# Reshaping a nanobody against a MoaD/ThiS family protein

The target is a MoaD/ThiS family protein from Pseudomonadota: MAHIELPSQLSSLVPAQTCFEITASNLKEVFEQIDEIAPMVRSQIFDSTGAIRQFVGLFLDEHQIHEIGHGMQPVRENSRVVIMMAVAGG

The starting nanobody, numbered sequentially along its chain: QVQLQESGGGLVQAGGSLRLSCAASGSLDSISLMGWYRQAPGKEREQVAGIYRRGATSYADSVKGRFTISRDNDTVYLQMNSLKPEDTAVYYCAAHRLSPYTGLILEDYWGQGTQVTVSS

Predicted starting complex, target first:
Amino acid sequence: MAHIELPSQLSSLVPAQTCFEITASNLKEVFEQIDEIAPMVRSQIFDSTGAIRQFVGLFLDEHQIHEIGHGMQPVRENSRVVIMMAVAGG
Amino acid sequence: QVQLQESGGGLVQAGGSLRLSCAASGSLDSISLMGWYRQAPGKEREQVAGIYRRGATSYADSVKGRFTISRDNDTVYLQMNSLKPEDTAVYYCAAHRLSPYTGLILEDYWGQGTQVTVSS
Repeated sequence: MAHIELPSQLSSLVPAQTCFEITASNLKEVFEQIDEIAPMVRSQIFDSTGAIRQFVGLFLDEHQIHEIGHGMQPVRENSRVVIMMAVAGG
Repeated sequence: QVQLQESGGGLVQAGGSLRLSCAASGSLDSISLMGWYRQAPGKEREQVAGIYRRGATSYADSVKGRFTISRDNDTVYLQMNSLKPEDTAVYYCAAHRLSPYTGLILEDYWGQGTQVTVSS
């Protein structure tokens, strides 16, 4: 399964732990499952144009994803998807 | 209406294993998240593990790698391996009805709890 880590700043939007395991083949499927788990999280990560927000980092297997596009980036067994949020103004 | 019945608690030596079961019945169509919570004396109830309708799972840091949540139809299991004395608690099964718009818990249902005691 792939490991998903949401930043602790979003814990109020998630009913359970901010770290969870899912089965997915690409980032599109990852975010579709995040939508079902915590539907308000997507808007914290992406703006209305679909771009990653300025203070948000998205990492797949320790490589930063600067643009998600259609989300076809491959996700493998035991991949790690990490979302980080910086403090605004810092 | 949702009813939850736990079983499988008991006394076990440190390093041992237990398997908890939670049989759910009633109006389950809109239950989005089921899981296990625990409460030790003098502590707040904490989530241990959860399983979502589509099979996504989550675990507390203190149990990762030792506990496994699974579901077969309307029964949720918690396999607890490498048990430690600090795992001693009353374990509660829970079912949560989540808002599809916010993800917030609209309703929750609880079992009666089952005692797990891990001796050193």

All structures and binding effects here are model predictions, and experiments might show something different.

## CDR2 and the target's strand

The first mutant was Thr57Leu, in the binder's CDR2, where threonine made a backbone-to-backbone hydrogen bond with Glu21 on a target strand. Under this change, predicted affinity went up. Leucine kept the bond and added contact with the target's Met1, although binder Ser58 lost touch with target Phe20. A medium-sized hydrophobic side chain probably suited the greasy methionine. This became the working design.

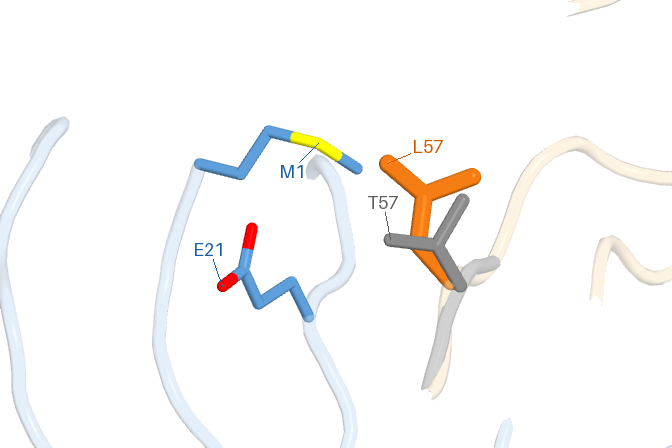
Thr57Leu beside target Met1 and Glu21, with the old side chain in gray, the new one in orange and target residues in blue. The close-ups each come from a single predicted structure, whose polar contacts are dashed; the discussion ignores those that don't recur across predictions.

## The margins of CDR1 and CDR3

Ser32Gly removed a CDR1 side chain that had no lasting contact with the target. With this change, the complex was expected to be about as stable as before. Glycine made no contact either, and although binder Ile105 now met target Pro15, that brought no clear benefit. The working design stayed as it was.

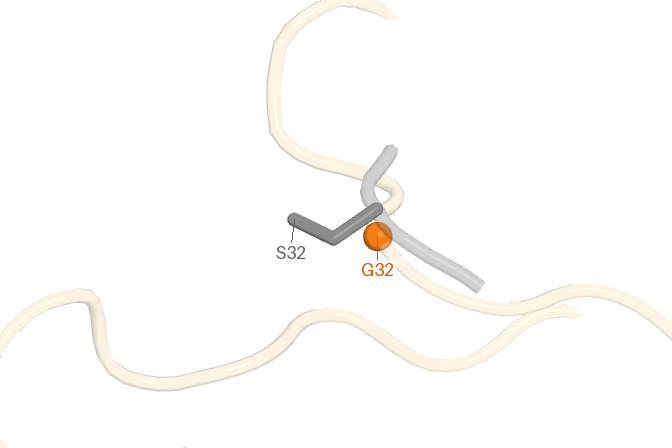
Ser32Gly, with no target residue near enough to be drawn.

Tyr101Phe took the hydroxyl off a CDR3 ring that only grazed the target's Pro39 and Met40. In simulations, this mutant was predicted to bind about as favorably as the working design. Phenylalanine brushed the same two residues, suggesting that the hydroxyl contributed little. The change was not kept.

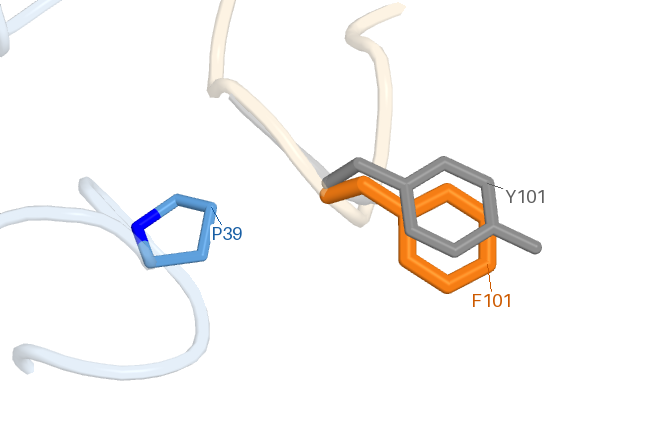
Tyr101Phe near target Pro39.

Ser32Gly/Leu106Glu/Glu107Gln combined the CDR1 glycine with two CDR3 changes, all at positions without persistent target contact. Under this trio, computed affinity rose. The new residues did not engage the target either, but contacts appeared elsewhere: binder Tyr59 with target Glu21, binder Leu104 with target Leu13, and binder Ile105 with target Pro15.

The effect was presumably indirect, perhaps through the way CDR3 settled. Ser32Gly alone had been neutral, so the gain seemed to need at least one CDR3 change, though neither was tested separately. All three entered the working design.

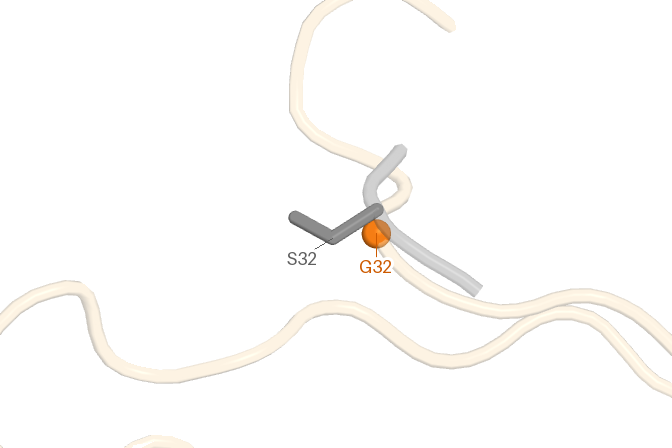
The Ser32Gly change from this mutant, with no target residue close enough to show.

## CDR2 and CDR3 around the target's helix

In Gly55Asp/Leu57Met/Tyr101Val, binder Gly55 had lightly touched target Met1 and Glu21, Leu57 had engaged both, and Tyr101 had skimmed target Pro39 and Met40. With these changes, the complex was predicted to be much less stable. No reliable binding arrangement emerged. An aspartate near the target's Glu21 could have caused charge repulsion, but its effect could not be separated from the others, and the set was dropped.

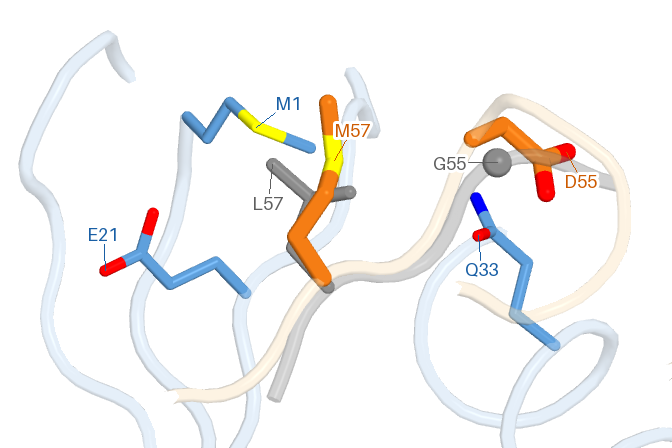
Leu57Met and Gly55Asp laid onto the earlier design's pose, with target Met1, Glu21 and Gln33.

Tyr52Phe/Ala56Lys/Ile105Arg altered three binder residues at a hydrophobic patch. Tyr52 had rested against target Pro15 and the helix residue Ile37, Ala56 against Ile37, and Ile105 against Pro15. In simulations, the mutant was predicted to bind far less favorably than the working design and could not be placed with confidence. Two long, charged side chains may have been hard to accommodate where nonpolar ones had fitted, though no single change could be blamed. None was retained.

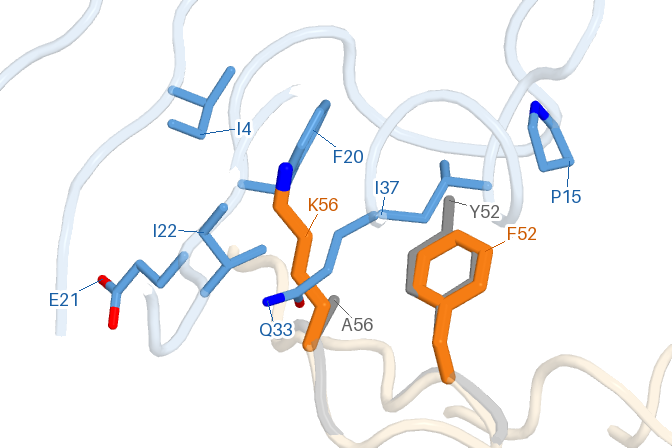
Tyr52Phe and Ala56Lys overlaid on the earlier pose, among target residues including Pro15, Phe20, Gln33 and Ile37.

Arg54Asn shortened a CDR2 residue that lay against Glu36 on the target's helix and formed a salt bridge with it. Under this change, predicted affinity fell sharply. The nanobody adopted a different pose, with Asn54 hydrogen-bonded to the target's Asp47. Asparagine has neither the reach nor the charge of arginine, and probably could not hold the loop at the helix. Arg54 stayed.

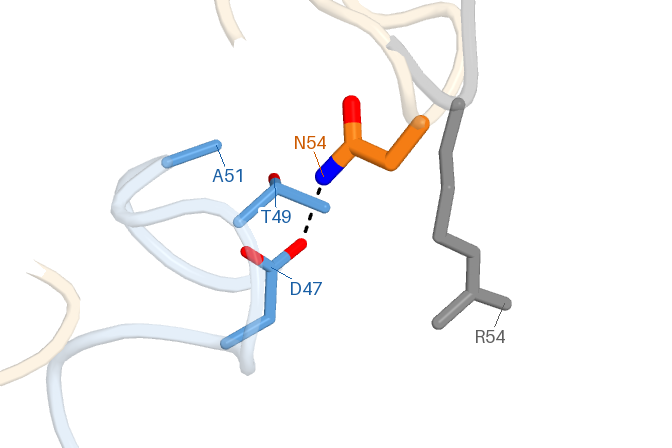
Arg54Asn with the old binder laid onto the new pose, near target Asp47, Thr49 and Ala51.

Thr102Phe put an aromatic ring in CDR3 where threonine had leaned on the target's Met40. With phenylalanine there, the complex was expected to be far less stable. The ring still touched Met40, so the contacts did not explain the loss. Its bulk may have disturbed the loop, and threonine was retained.

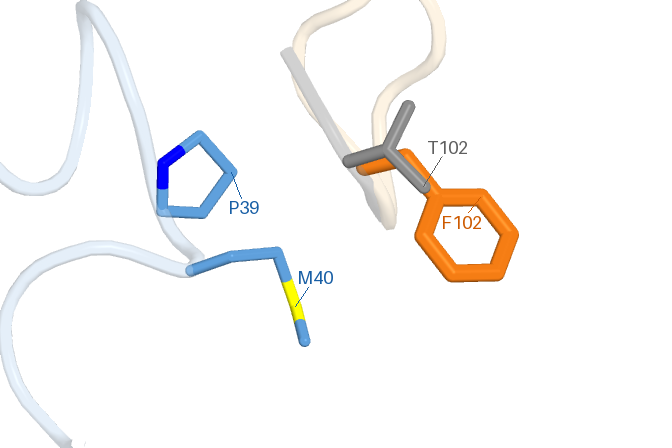
Thr102Phe beside target Pro39 and Met40.

Arg54Lys/Gly103Pro/Ile105Tyr changed the binder's salt bridge to target Glu36, a glycine that brushed target Pro15, Ile37 and Pro39, and an isoleucine that sat against Pro15. In simulations, this mutant's computed binding was much less favorable than the working design's.

Lys54 still touched Glu36, but without a salt bridge. Pro103 only grazed target Met40, Tyr105 remained on Pro15, and binder Leu104 lost target Leu13. Proline restricts a backbone far more than glycine does and may have reshaped CDR3, but any of the three could have contributed. The set was discarded.

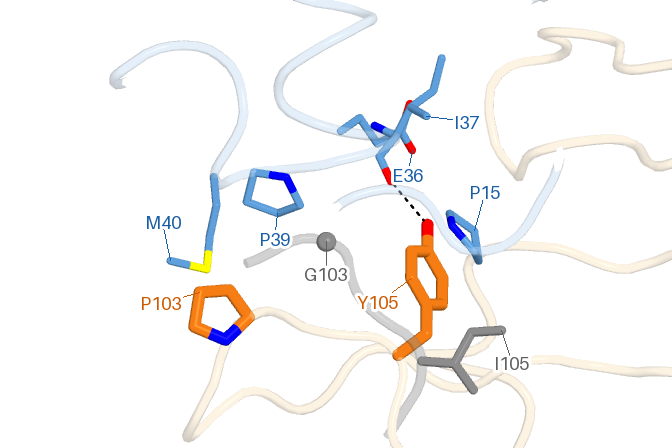
Gly103Pro and Ile105Tyr with the old binder laid onto the new pose, alongside target Pro15, Glu36, Ile37, Pro39 and Met40.

Arg54Gly removed the binder side chain that paired with target Glu36 altogether. Under this change, modelled affinity dropped steeply. The pose shifted again, leaving Gly54 in faint contact with target Thr49. Together with the asparagine result, this suggested that a long side chain reaching Glu36 helped orient the nanobody. The working design kept its arginine.

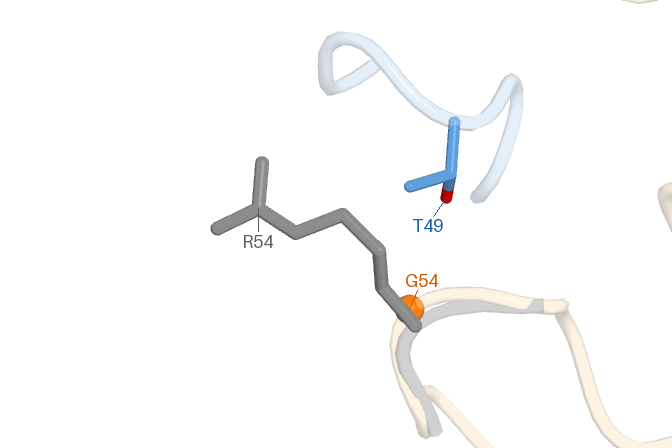
Arg54Gly near target Thr49, with the old binder superimposed on the new pose.

## The target's Pro15 loop and its surroundings

Leu33Phe enlarged a CDR1 residue that nestled against the target's Pro15. With this change, the complex was predicted to be less stable. Phenylalanine contacted the neighboring target residue, Ala16, instead. The flat ring apparently fitted this spot less well than branched leucine, and it was not adopted.

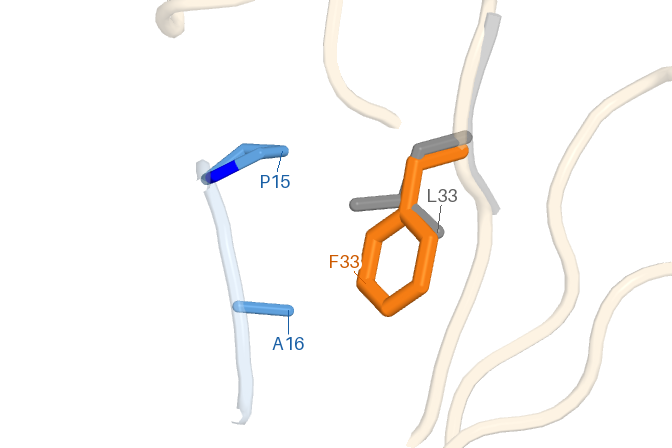
Leu33Phe beside target Pro15 and Ala16.

Tyr101Phe came up again, now in the design carrying Gly32, Glu106 and Gln107, where the tyrosine still only skimmed target Pro39 and Met40. In simulations, it was predicted to bind about as favorably as the working design. The light contacts were unchanged, so the hydroxyl again looked dispensable. Tyrosine remained.

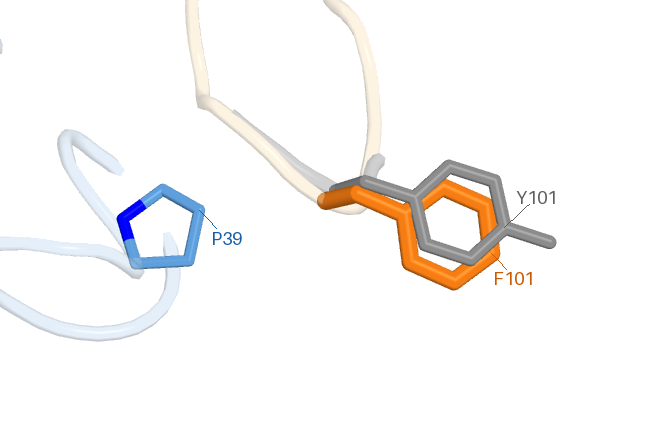
Tyr101Phe in the updated design, near target Pro39.

Leu33Gln/Tyr59Ser/Leu104Ile touched all three CDRs. Binder Leu33 had contacted target Pro15, Tyr59 had contacted target Glu21, and Leu104 had lain along target Leu13 and Val14. Under these changes, computed affinity went down a long way, and no dependable pose was found. Making one contact polar, shrinking another and rebranching a third may have removed too much complementary surface at once. The individual effects were unresolved, and none was carried forward.

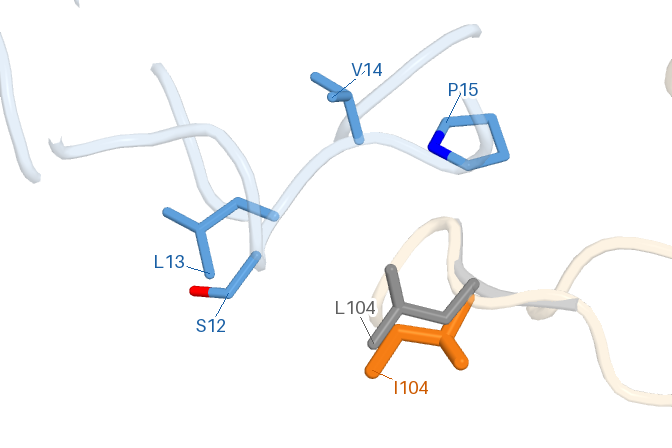
The Leu104Ile change beside target Ser12, Leu13, Val14 and Pro15.

Leu33Gly stripped away the binder side chain that met target Pro15. With glycine there, the complex was expected to be much less stable. The model could not settle on a convincing placement. Leucine may have both covered the proline and supported neighboring binder loops, and glycine could do neither. Leucine stayed.

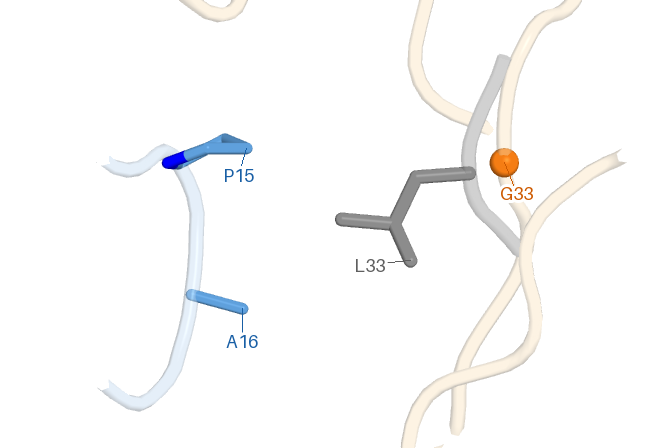
Leu33Gly laid onto the earlier pose, with target Pro15 and Ala16.

Leu33Pro/Leu57Thr/Gly103Ala replaced the leucine at target Pro15, restored the original threonine where leucine had engaged target Met1 and Glu21, and added a methyl group where glycine had grazed target Pro15, Ile37 and Pro39. In simulations, the mutant was expected to bind far less favorably than the working design and had no trustworthy pose. The reversion undid an earlier gain, while proline and alanine may have strained their loops, but the blame could not be divided. All three were dropped.

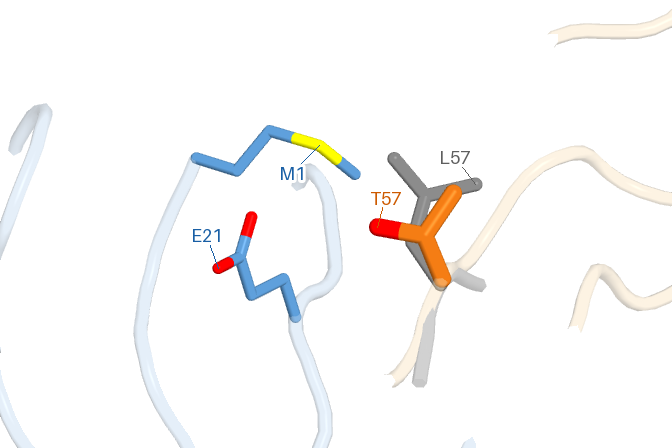
The Leu57Thr change overlaid on the earlier pose, next to target Met1 and Glu21.

Leu98Ser put a small polar residue in CDR3 where leucine had pressed against target Pro15. Under this change, predicted affinity fell markedly. Serine made no sustained target contact, and two other contacts vanished: binder Leu33 with Pro15, and binder Ala56 with target Ile37. Serine was probably too short to reach the target, loosening the surrounding interface. It was not kept.

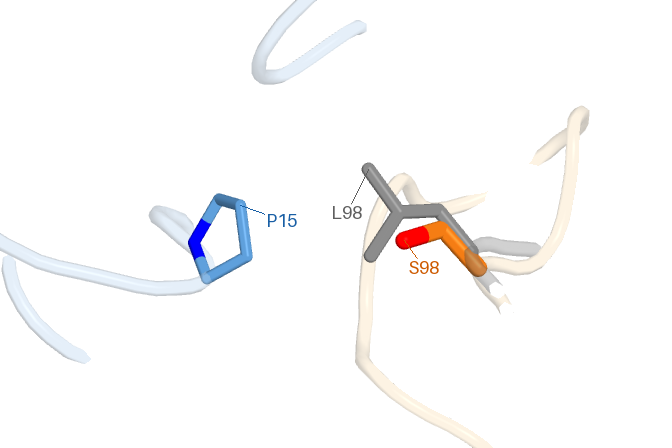
Leu98Ser near target Pro15.

## Across the strand, helix and loops

Leu57Trp placed the largest side chain where binder leucine had touched target Met1 and shared a backbone hydrogen bond with target Glu21. With tryptophan, the complex was predicted to be far less stable. No credible docking arrangement was obtained. Since leucine had outperformed threonine, this site seemed to favor a hydrophobic group of limited size, and the rigid indole may have crowded the backbone pairing. Leu57 was retained.

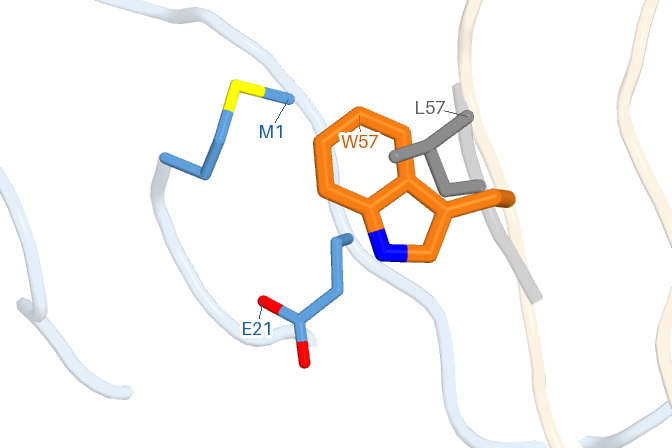
Leu57Trp beside target Met1 and Glu21.

Leu98Arg swapped the CDR3 leucine on target Pro15 for a long, positively charged residue. In simulations, this mutant was predicted to bind more favorably than the working design. Arg98 hydrogen-bonded to the backbone of the target's Glu36 and Ile37, and binder Leu104 gained contact with target Pro39. Meanwhile, binder Leu33 and Tyr52 lost their close contact with Pro15, and Arg54 lost its salt bridge while still lying against Glu36.

Backbone carbonyls at the end of a helix often lack partners and suit arginine's guanidinium group. Unlike serine, arginine was long enough to reach them, which apparently outweighed the lost contacts. Leu98Arg joined the working design.

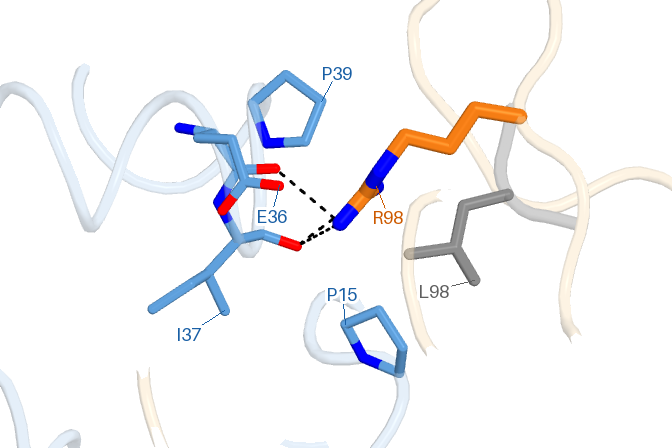
Leu98Arg with target Pro15, Glu36, Ile37 and Pro39.

Leu33Met changed a binder leucine that by now only brushed target Pro15 and Ala16. Under this change, computed affinity declined steeply. Methionine settled against Ala16 and binder Tyr52 regained target Pro15, so the contacts offered no explanation for the loss. Leucine's branched shape may have mattered for organizing the binder's own loops, and it stayed.

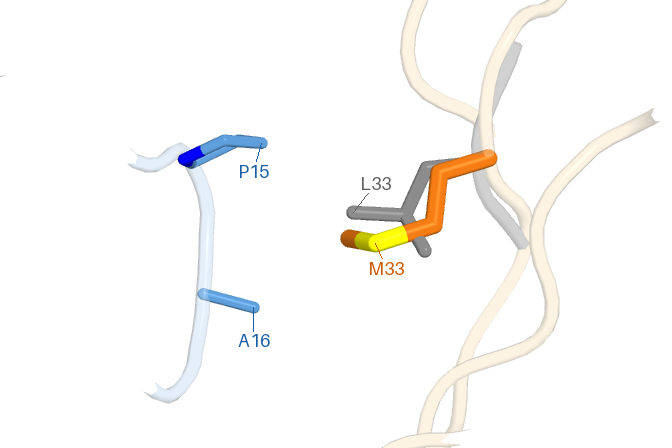
Leu33Met beside target Pro15 and Ala16.

## The interface as a whole

The best design overall carried Ser32Gly/Thr57Leu/Leu98Arg/Leu106Glu/Glu107Gln. It was predicted to bind far better than the starting nanobody, with a confidently modelled interface.

Its sequence: QVQLQESGGGLVQAGGSLRLSCAASGSLDSIGLMGWYRQAPGKEREQVAGIYRRGALSYADSVKGRFTISRDNDTVYLQMNSLKPEDTAVYYCAAHRRSPYTGLIEQDYWGQGTQVTVSS

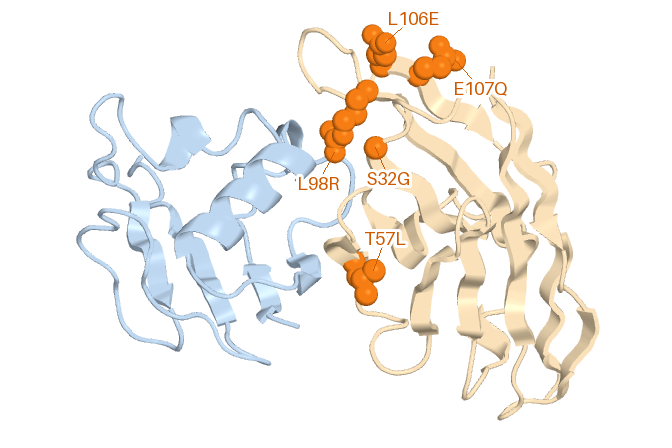
The final complex, with the target in pale blue, the binder in pale orange and side chains that differ from the start as orange spheres.

Along the target's strand, the predictions favored a medium-sized hydrophobic residue at binder position 57, with leucine covering target Met1 while its backbone paired with target Glu21. At the helix, they favored two arginines: binder Arg98 to reach the backbone of target Glu36 and Ile37, and binder Arg54 to lie against Glu36, even without a salt bridge.

Largely nonpolar contacts filled out the modelled interface. Binder Tyr52 and Ala56 met target Ile37, binder Leu104 met target Pro39 and Met40, and binder Ile105 met target Pro15. These positions were changed only in combinations, so their individual needs were less certain. The framework's Gln47, never varied, touched target Ala16 and hydrogen-bonded to target Gln17.

The predictions also favored keeping leucine at binder position 33 despite its light final contact, and accepted either tyrosine or phenylalanine at 101. They argued against short side chains at 54 and 98, tryptophan at 57, phenylalanine at 102 and, more tentatively, new charges at 55, 56 and 105.